Scientist: The target is a rhodanese-like domain-containing protein from Jeotgalicoccus: MDININEINTVLGKDGKVVIDVRETEELKETGFIPGAVHYPLSTFNLDELTLDKSKEYYLVCKSGGRSKRVQDHMLLHGYNANNIEGGMSEYHGVRSYF

The starting design is an antibody Fv: VH: QVQLQQPGAELVKPGASVKLSCKASGYTFTFYSIHWVKQRPGRGLEWIGRIDPGKDTTAYNEKFKSKATLTVDKPSSTAYMALSSLTSADSAVYYCARADPDDDYYMDYWGQGTTLTVSS VL: QAVVTQESALTTSPGETVTLTCRSSTGAVTTSNYANWVQEKPDHLFTGLIGGTSNRVPGVPARFSGSLIGDKAALTITGGQTEDEAIYFCALRYSGVWVFGGGTKLTVL

How does it sit?

Colleague: Every structure and outcome here is computed, with nothing measured. H: and L: mark the antibody's heavy and light chains, target residues have no prefix, and numbering runs sequentially along each chain.

In CDR-H1, H:F31 rests against L42, F45, R70, V71 and H74, flanked by H:Y32 on L42 and H:T28 on H74. The helical R70 forms salt bridges with H:D52 and H:D102, hydrogen-bonds to the H:T30 backbone, and touches H:P101 and the like-charged H:K55. In CDR-H3, H:D103 engages S64 and R67. L:R56 pairs with E26, and L:P58 lies against E24.

Scientist: The first candidate is H:T30I/Y32F, where threonine's backbone bonds to R70 and tyrosine touches L42. Is it a downgrade from the starting baseline?

Colleague: Yes, a predicted downgrade. H:F32 still touches L42, but H:I30 leans on H74 and loses the R70 bond. H:T28 gains a hydrogen bond to the F45 backbone, while the L:R56 bridge to E26 disappears. The lost polar contacts may outweigh the gains.

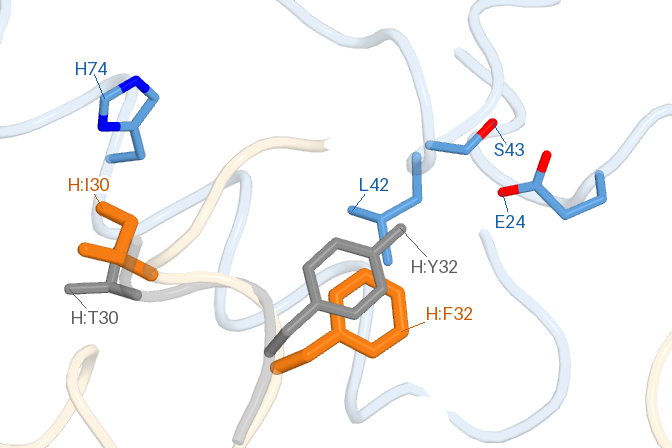
H:T30I/Y32F near L42 and H74, with old side chains gray, new ones orange and target residues blue. Only one of the repeated predictions is pictured each time, with dashes for its possible hydrogen bonds; the text counts only contacts that most of the models share.

Scientist: H:D103I replaces the aspartate that hydrogen-bonds to S64 and pairs with R67. Does it reduce the hold on the target?

Colleague: Yes, the modelled hold is reduced. Isoleucine finds no lasting contact, H:D102 switches its bridge from R70 to R67, and L:R56 releases E26. A hydrocarbon side chain apparently cannot stand in for a carboxylate at this polar spot.

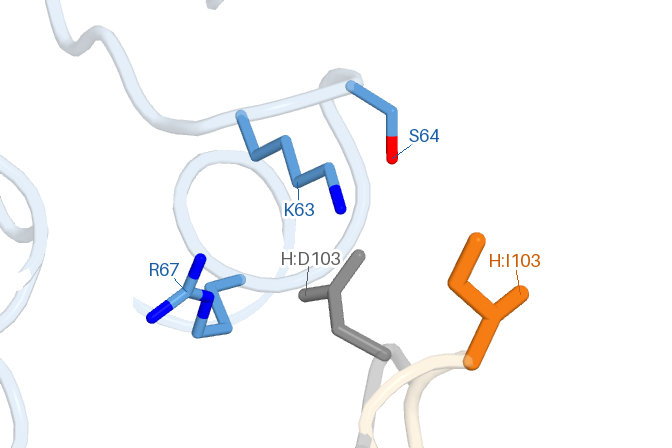
H:D103I beside K63, S64 and R67.

Scientist: H:Y32A/P101W changes the tyrosine on L42 and the proline on R70. It would impair recognition. True?

Colleague: True, predicted recognition is severely impaired, and no reliable pose emerges. Losing an aromatic ring or crowding R70 with tryptophan could each be responsible.

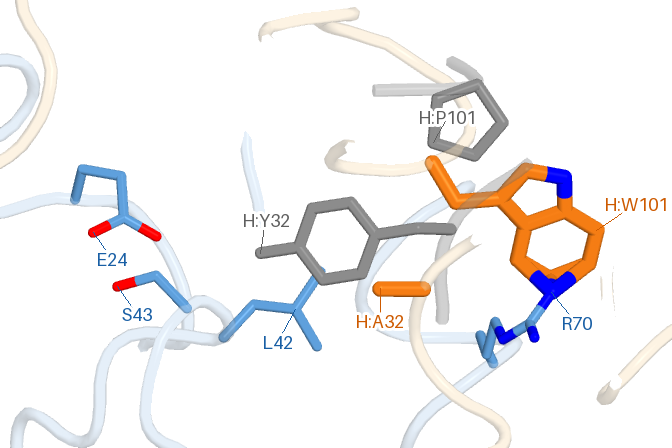
H:Y32A/P101W near L42, S43 and R70.

Scientist: In H:Y32W/D102H, the old residues touch L42 and G66, respectively, and the aspartate bridges to R70. Should I expect a boost?

Colleague: No, expect a decline. H:W32 only grazes L42, S43 and R70. H:H102 contacts G66, R67 and R70, and H:T28 bonds to the F45 backbone. But a hydrogen bond replaces the R70 salt bridge, probably a poor trade against arginine.

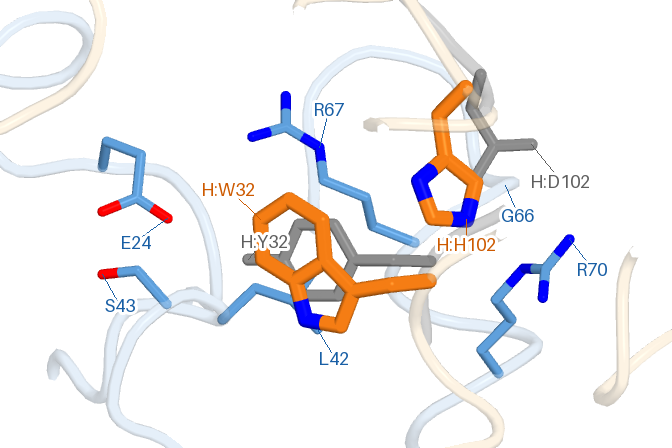
H:Y32W/D102H with L42, G66, R67 and R70.

Scientist: Does H:T30A/D103Q tend to improve or spoil binding? Those positions bond to R70, and to S64 and R67.

Colleague: It spoils predicted binding badly. Alanine keeps the backbone bond, which needs no particular side chain, and H:T28 again reaches F45. Neutral glutamine merely rests on R67, losing both polar interactions, and the E26 bridge goes too. The missing charge plausibly contributes, though the contacts don't explain why this falls further than H:D103I.

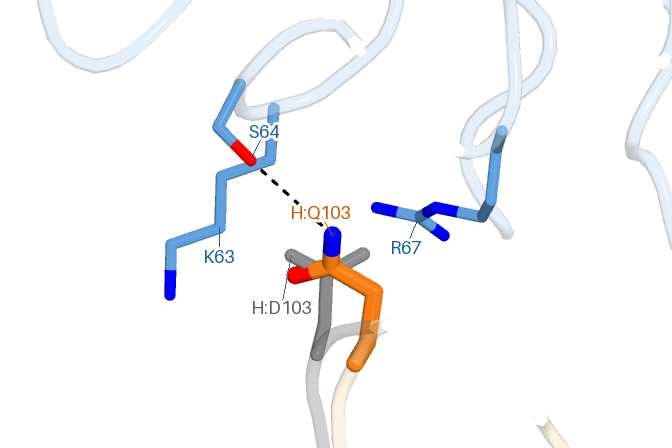
H:D103Q beside K63, S64 and R67.

Scientist: H:Y32Q/D103E alters the L42 contact and the partner of S64 and R67. Should we consider it a downgrade?

Colleague: Yes, a large one in the prediction, with no trustworthy placement. Glutamate preserves the charge, so I suspect the lost ring, although the extra chain length could also matter.

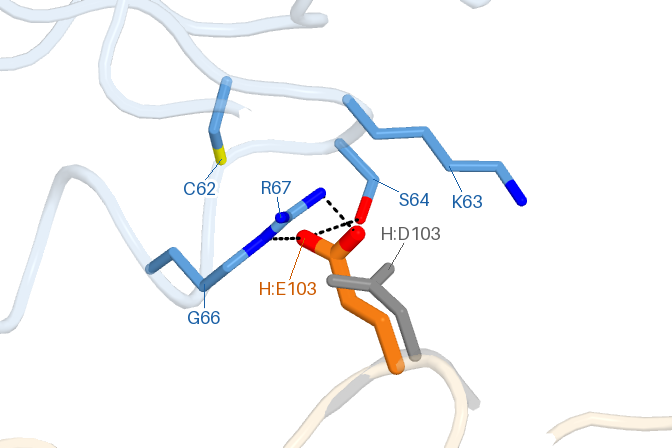
H:D103E near K63, S64 and R67.

Scientist: H:F31T/D103E pairs that glutamate with a change to the phenylalanine against L42, F45, R70, V71 and H74. Does the hold weaken?

Colleague: Yes, the computed hold is far weaker and the pose uncertain. Threonine is probably too small to cover that largely hydrophobic patch, but its effect isn't isolated.

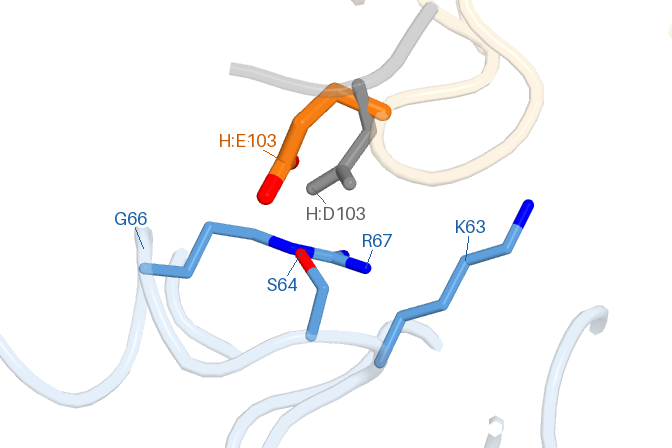
H:D103E with S64, G66 and R67.

Scientist: H:F31L/P101Q replaces the same phenylalanine and the proline against R70. Is it true that recognition would suffer?

Colleague: True, and heavily: the prediction settles on no dependable complex. Leucine is hydrophobic but lacks a flat ring, and removing proline may loosen CDR-H3.

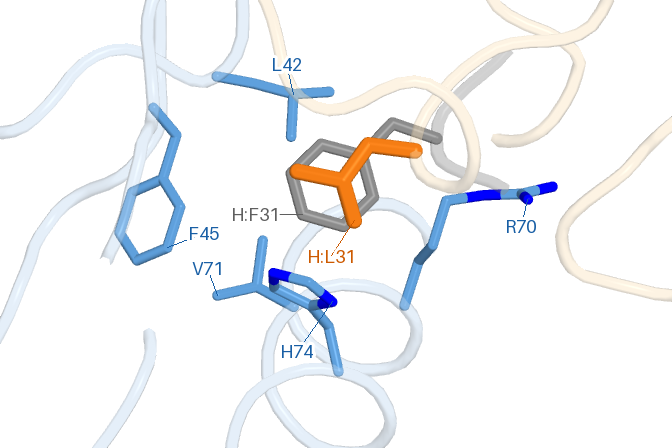
H:F31L among L42, F45, R70, V71 and H74.

Scientist: Should I expect H:Y32D, alone at the L42 contact, to boost binding?

Colleague: No, expect a steep decline, without a credible pose. This single change shows that the position matters. A short, charged side chain likely makes a poor neighbour for leucine.

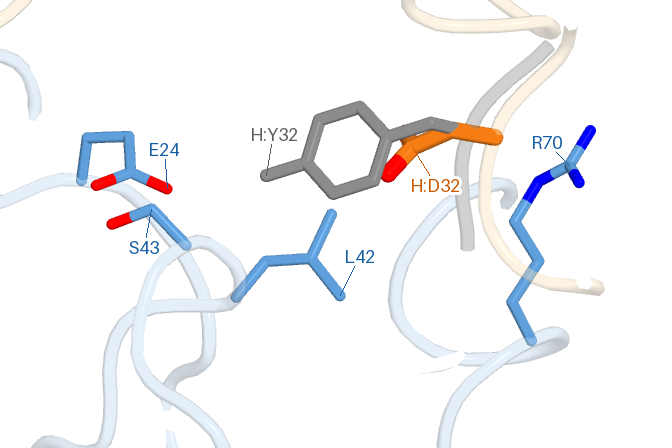
H:Y32D laid onto the baseline pose, near E24, L42 and S43.

Scientist: H:F31Y/D102F changes the ring on the F45 patch and an aspartate bridging to R70. Does it improve or spoil binding?

Colleague: Predicted binding is much poorer, and the placement is unresolved. Phenylalanine cannot form the salt bridge, and tyrosine's hydroxyl may be unwelcome among hydrophobic residues.

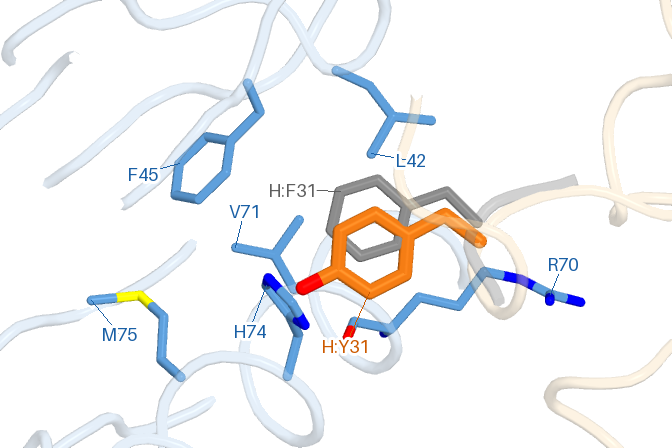
H:F31Y laid onto the baseline pose, facing L42, F45 and V71.

Scientist: H:T28I/F31Y combines that tyrosine with a change to the threonine touching H74. Is this candidate a downgrade?

Colleague: Yes, a major computed downgrade, again lacking a reliable pose. Both candidates with H:Y31 fare badly, which casts suspicion on the hydroxyl, though each carries a second change.

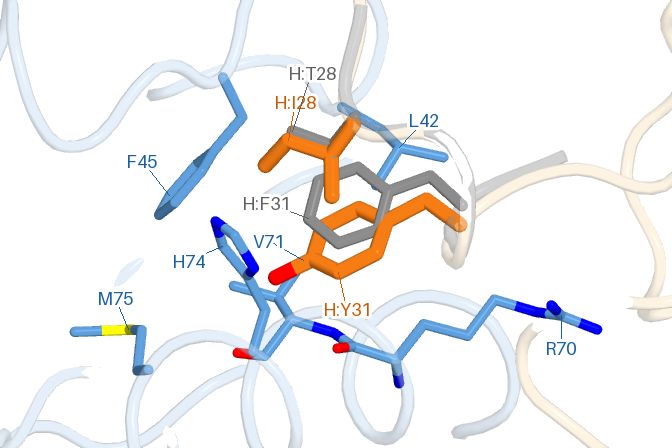
H:T28I/F31Y laid onto the baseline pose, near F45, V71 and H74.

Scientist: In H:G54D/D102E, the CDR-H2 glycine only brushes R70, while the aspartate touches G66 and bridges to R70. Is the hold reduced?

Colleague: No, the predicted hold becomes firmer, and this is the new baseline. H:D54 settles against R70, and H:K55 no longer presses on it. H:E102 keeps the bridge and also touches R67. More negative charge around R70 may help despite D73 lying near H:D54, but the credit can't be divided between the changes.

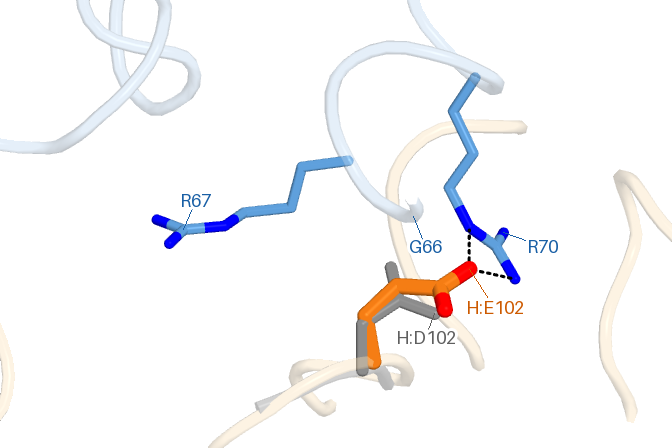
H:D102E beside G66, R67 and R70.

Scientist: On that baseline, H:T28N/Y32W replaces the contacts with H74 and L42. It would impair recognition. True?

Colleague: True, modelled recognition drops sharply, with no convincing pose. Tryptophan made only glancing contact earlier and may fit poorly, but asparagine could share the blame.

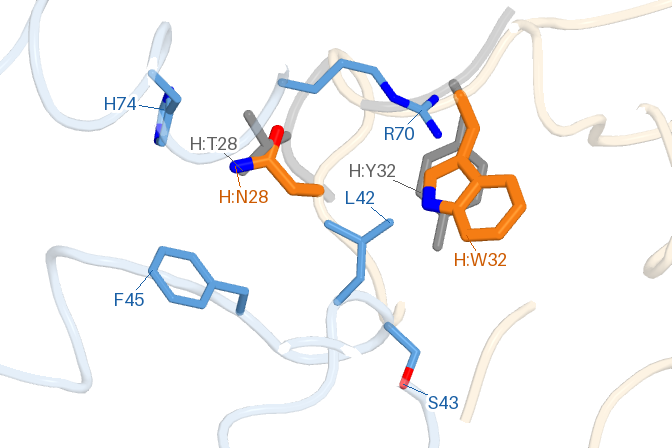
H:T28N/Y32W with L42, F45 and H74.

Scientist: H:F31Q/E102N changes the ring on the F45 patch and the glutamate bridging to R70. Is a boost likely?

Colleague: No, expect a large decline, and the pose is doubtful. The two amides give up an aromatic surface and a negative charge together, probably weakening two anchors at once.

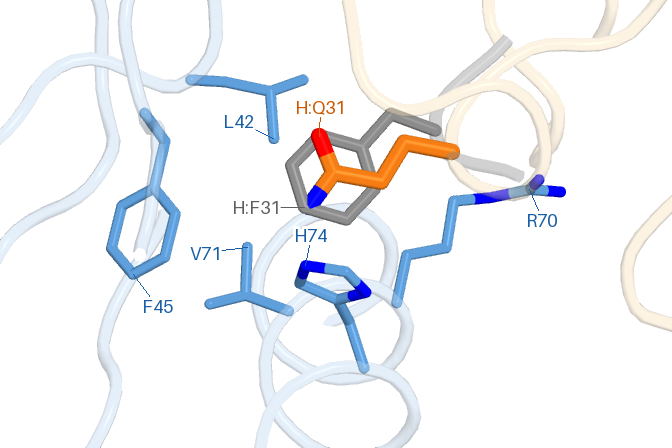
H:F31Q laid onto the baseline pose, near L42, F45, R70 and V71.

Scientist: What about H:Y32F/D103E, where tyrosine meets L42 and aspartate meets S64 and R67? Does it improve or spoil binding?

Colleague: It tends to spoil it in the prediction. H:F32 touches L42 and S43, while H:E103 keeps both polar interactions and adds contact with K63. These contacts don't explain the decline.

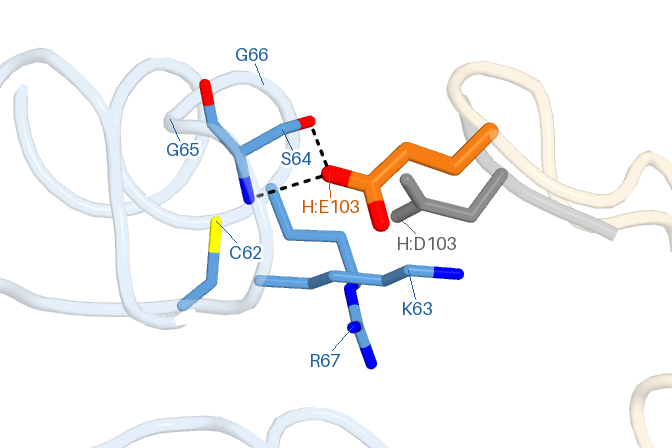
H:D103E near K63, S64, G66 and R67.

Scientist: Next is H:D100E/E102D. H:D100 has no persistent contact, while H:E102 lies along G66, R67 and R70, bridging to the last. Is it a downgrade?

Colleague: No, a predicted upgrade, so it becomes the baseline, retaining H:D54. H:E100 forms a salt bridge with R67, presumably thanks to its extra methylene. The restored H:D102 keeps the R70 bridge and hydrogen-bonds to the R67 backbone. Either change could supply the gain.

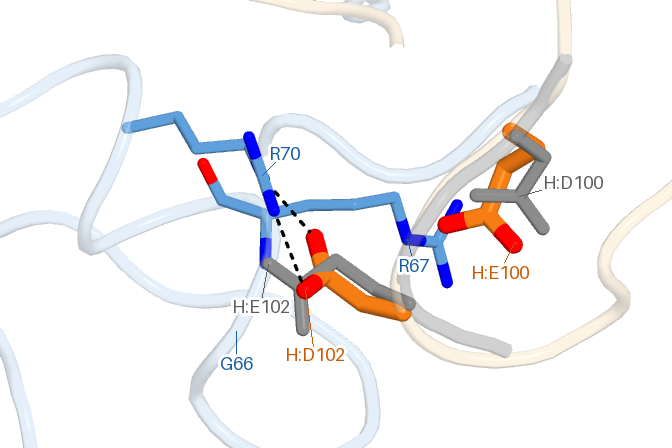
H:D100E/E102D beside G66, R67 and R70.

Scientist: H:D104L replaces an aspartate that just skims K63. Does it reduce the hold?

Colleague: No, the computed hold becomes firmer, and the change joins the baseline. Leucine nestles against E27 and R67, and H:D103 gains packing on R67. This comes despite losing the H:E100 salt bridge and the H:D102 bond to the R67 backbone. Charged residues have hydrocarbon stems that leucine can cover, and removing an acid near E27 may also ease repulsion.

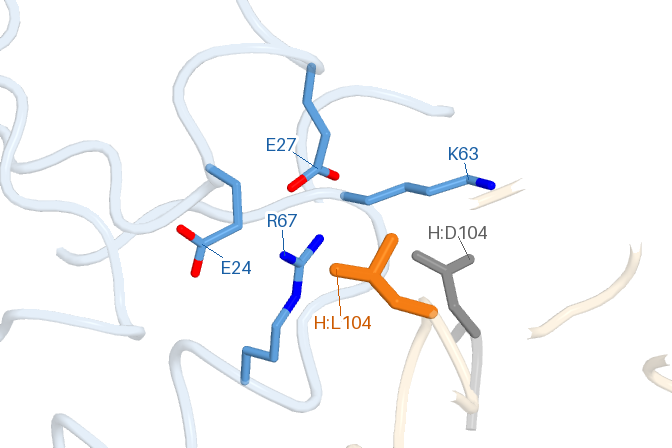
H:D104L near E27, K63 and R67.

Scientist: H:P101R/D103G replaces the proline on R70 and the aspartate engaging K63, S64 and R67. Recognition would be impaired. True?

Colleague: True, predicted recognition is greatly impaired, with no dependable pose, so the baseline stands. Arginine likely repels this basic surface, while glycine removes a carboxylate and may make the loop floppier.

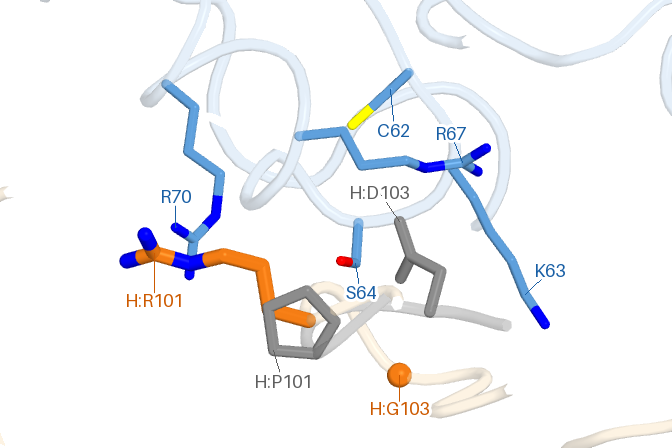
H:P101R/D103G laid onto the baseline pose, near S64, R67 and R70.

Scientist: Which design comes out best overall?

Colleague: The one carrying H:G54D/D100E/D104L, with H:D102 back as it began. It is predicted to bind far better than the start, through a confidently modelled interface. Its sequence is: VH: QVQLQQPGAELVKPGASVKLSCKASGYTFTFYSIHWVKQRPGRGLEWIGRIDPDKDTTAYNEKFKSKATLTVDKPSSTAYMALSSLTSADSAVYYCARAEPDDLYYMDYWGQGTTLTVSS VL: QAVVTQESALTTSPGETVTLTCRSSTGAVTTSNYANWVQEKPDHLFTGLIGGTSNRVPGVPARFSGSLIGDKAALTITGGQTEDEAIYFCALRYSGVWVFGGGTKLTVL

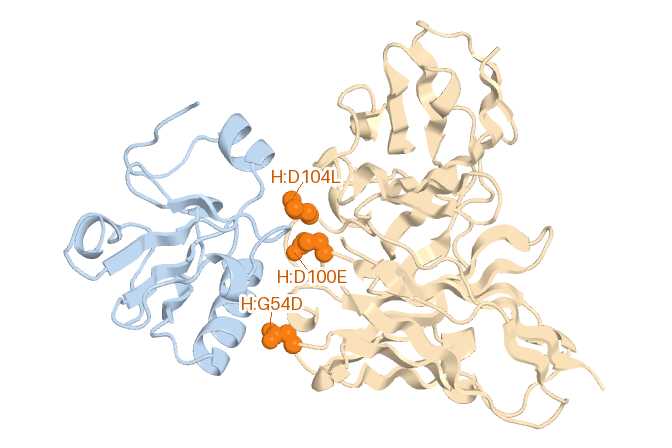
The final complex, with the target pale blue, the binder pale orange and side chains that differ from the start as orange spheres.

Scientist: So what does this target want from a binder?

Colleague: The predictions favor an aromatic patch beside a cluster of acids. Keep H:F31 against L42, F45, V71 and H74, and H:Y32 on L42. Every candidate replacing either fares worse, although only H:Y32D isolates the effect. H:T28, H:T30 and H:P101 also look best retained, on evidence from paired changes.

Around R70, they favor carboxylates at H:52, H:54 and H:102, where either aspartate or glutamate can bridge. S64 and R67 suit aspartate at H:103. The best design also rests H:E100 on R67, places hydrophobic H:L104 against E27 and R67, and keeps L:R56 paired with E26.

They argue against shrinking the CDR-H1 rings or making them more polar, neutralizing H:102 or H:103, and putting bulk or positive charge at H:101. All the predicted gains involve a position that previously made little or no contact, with the existing anchors preserved.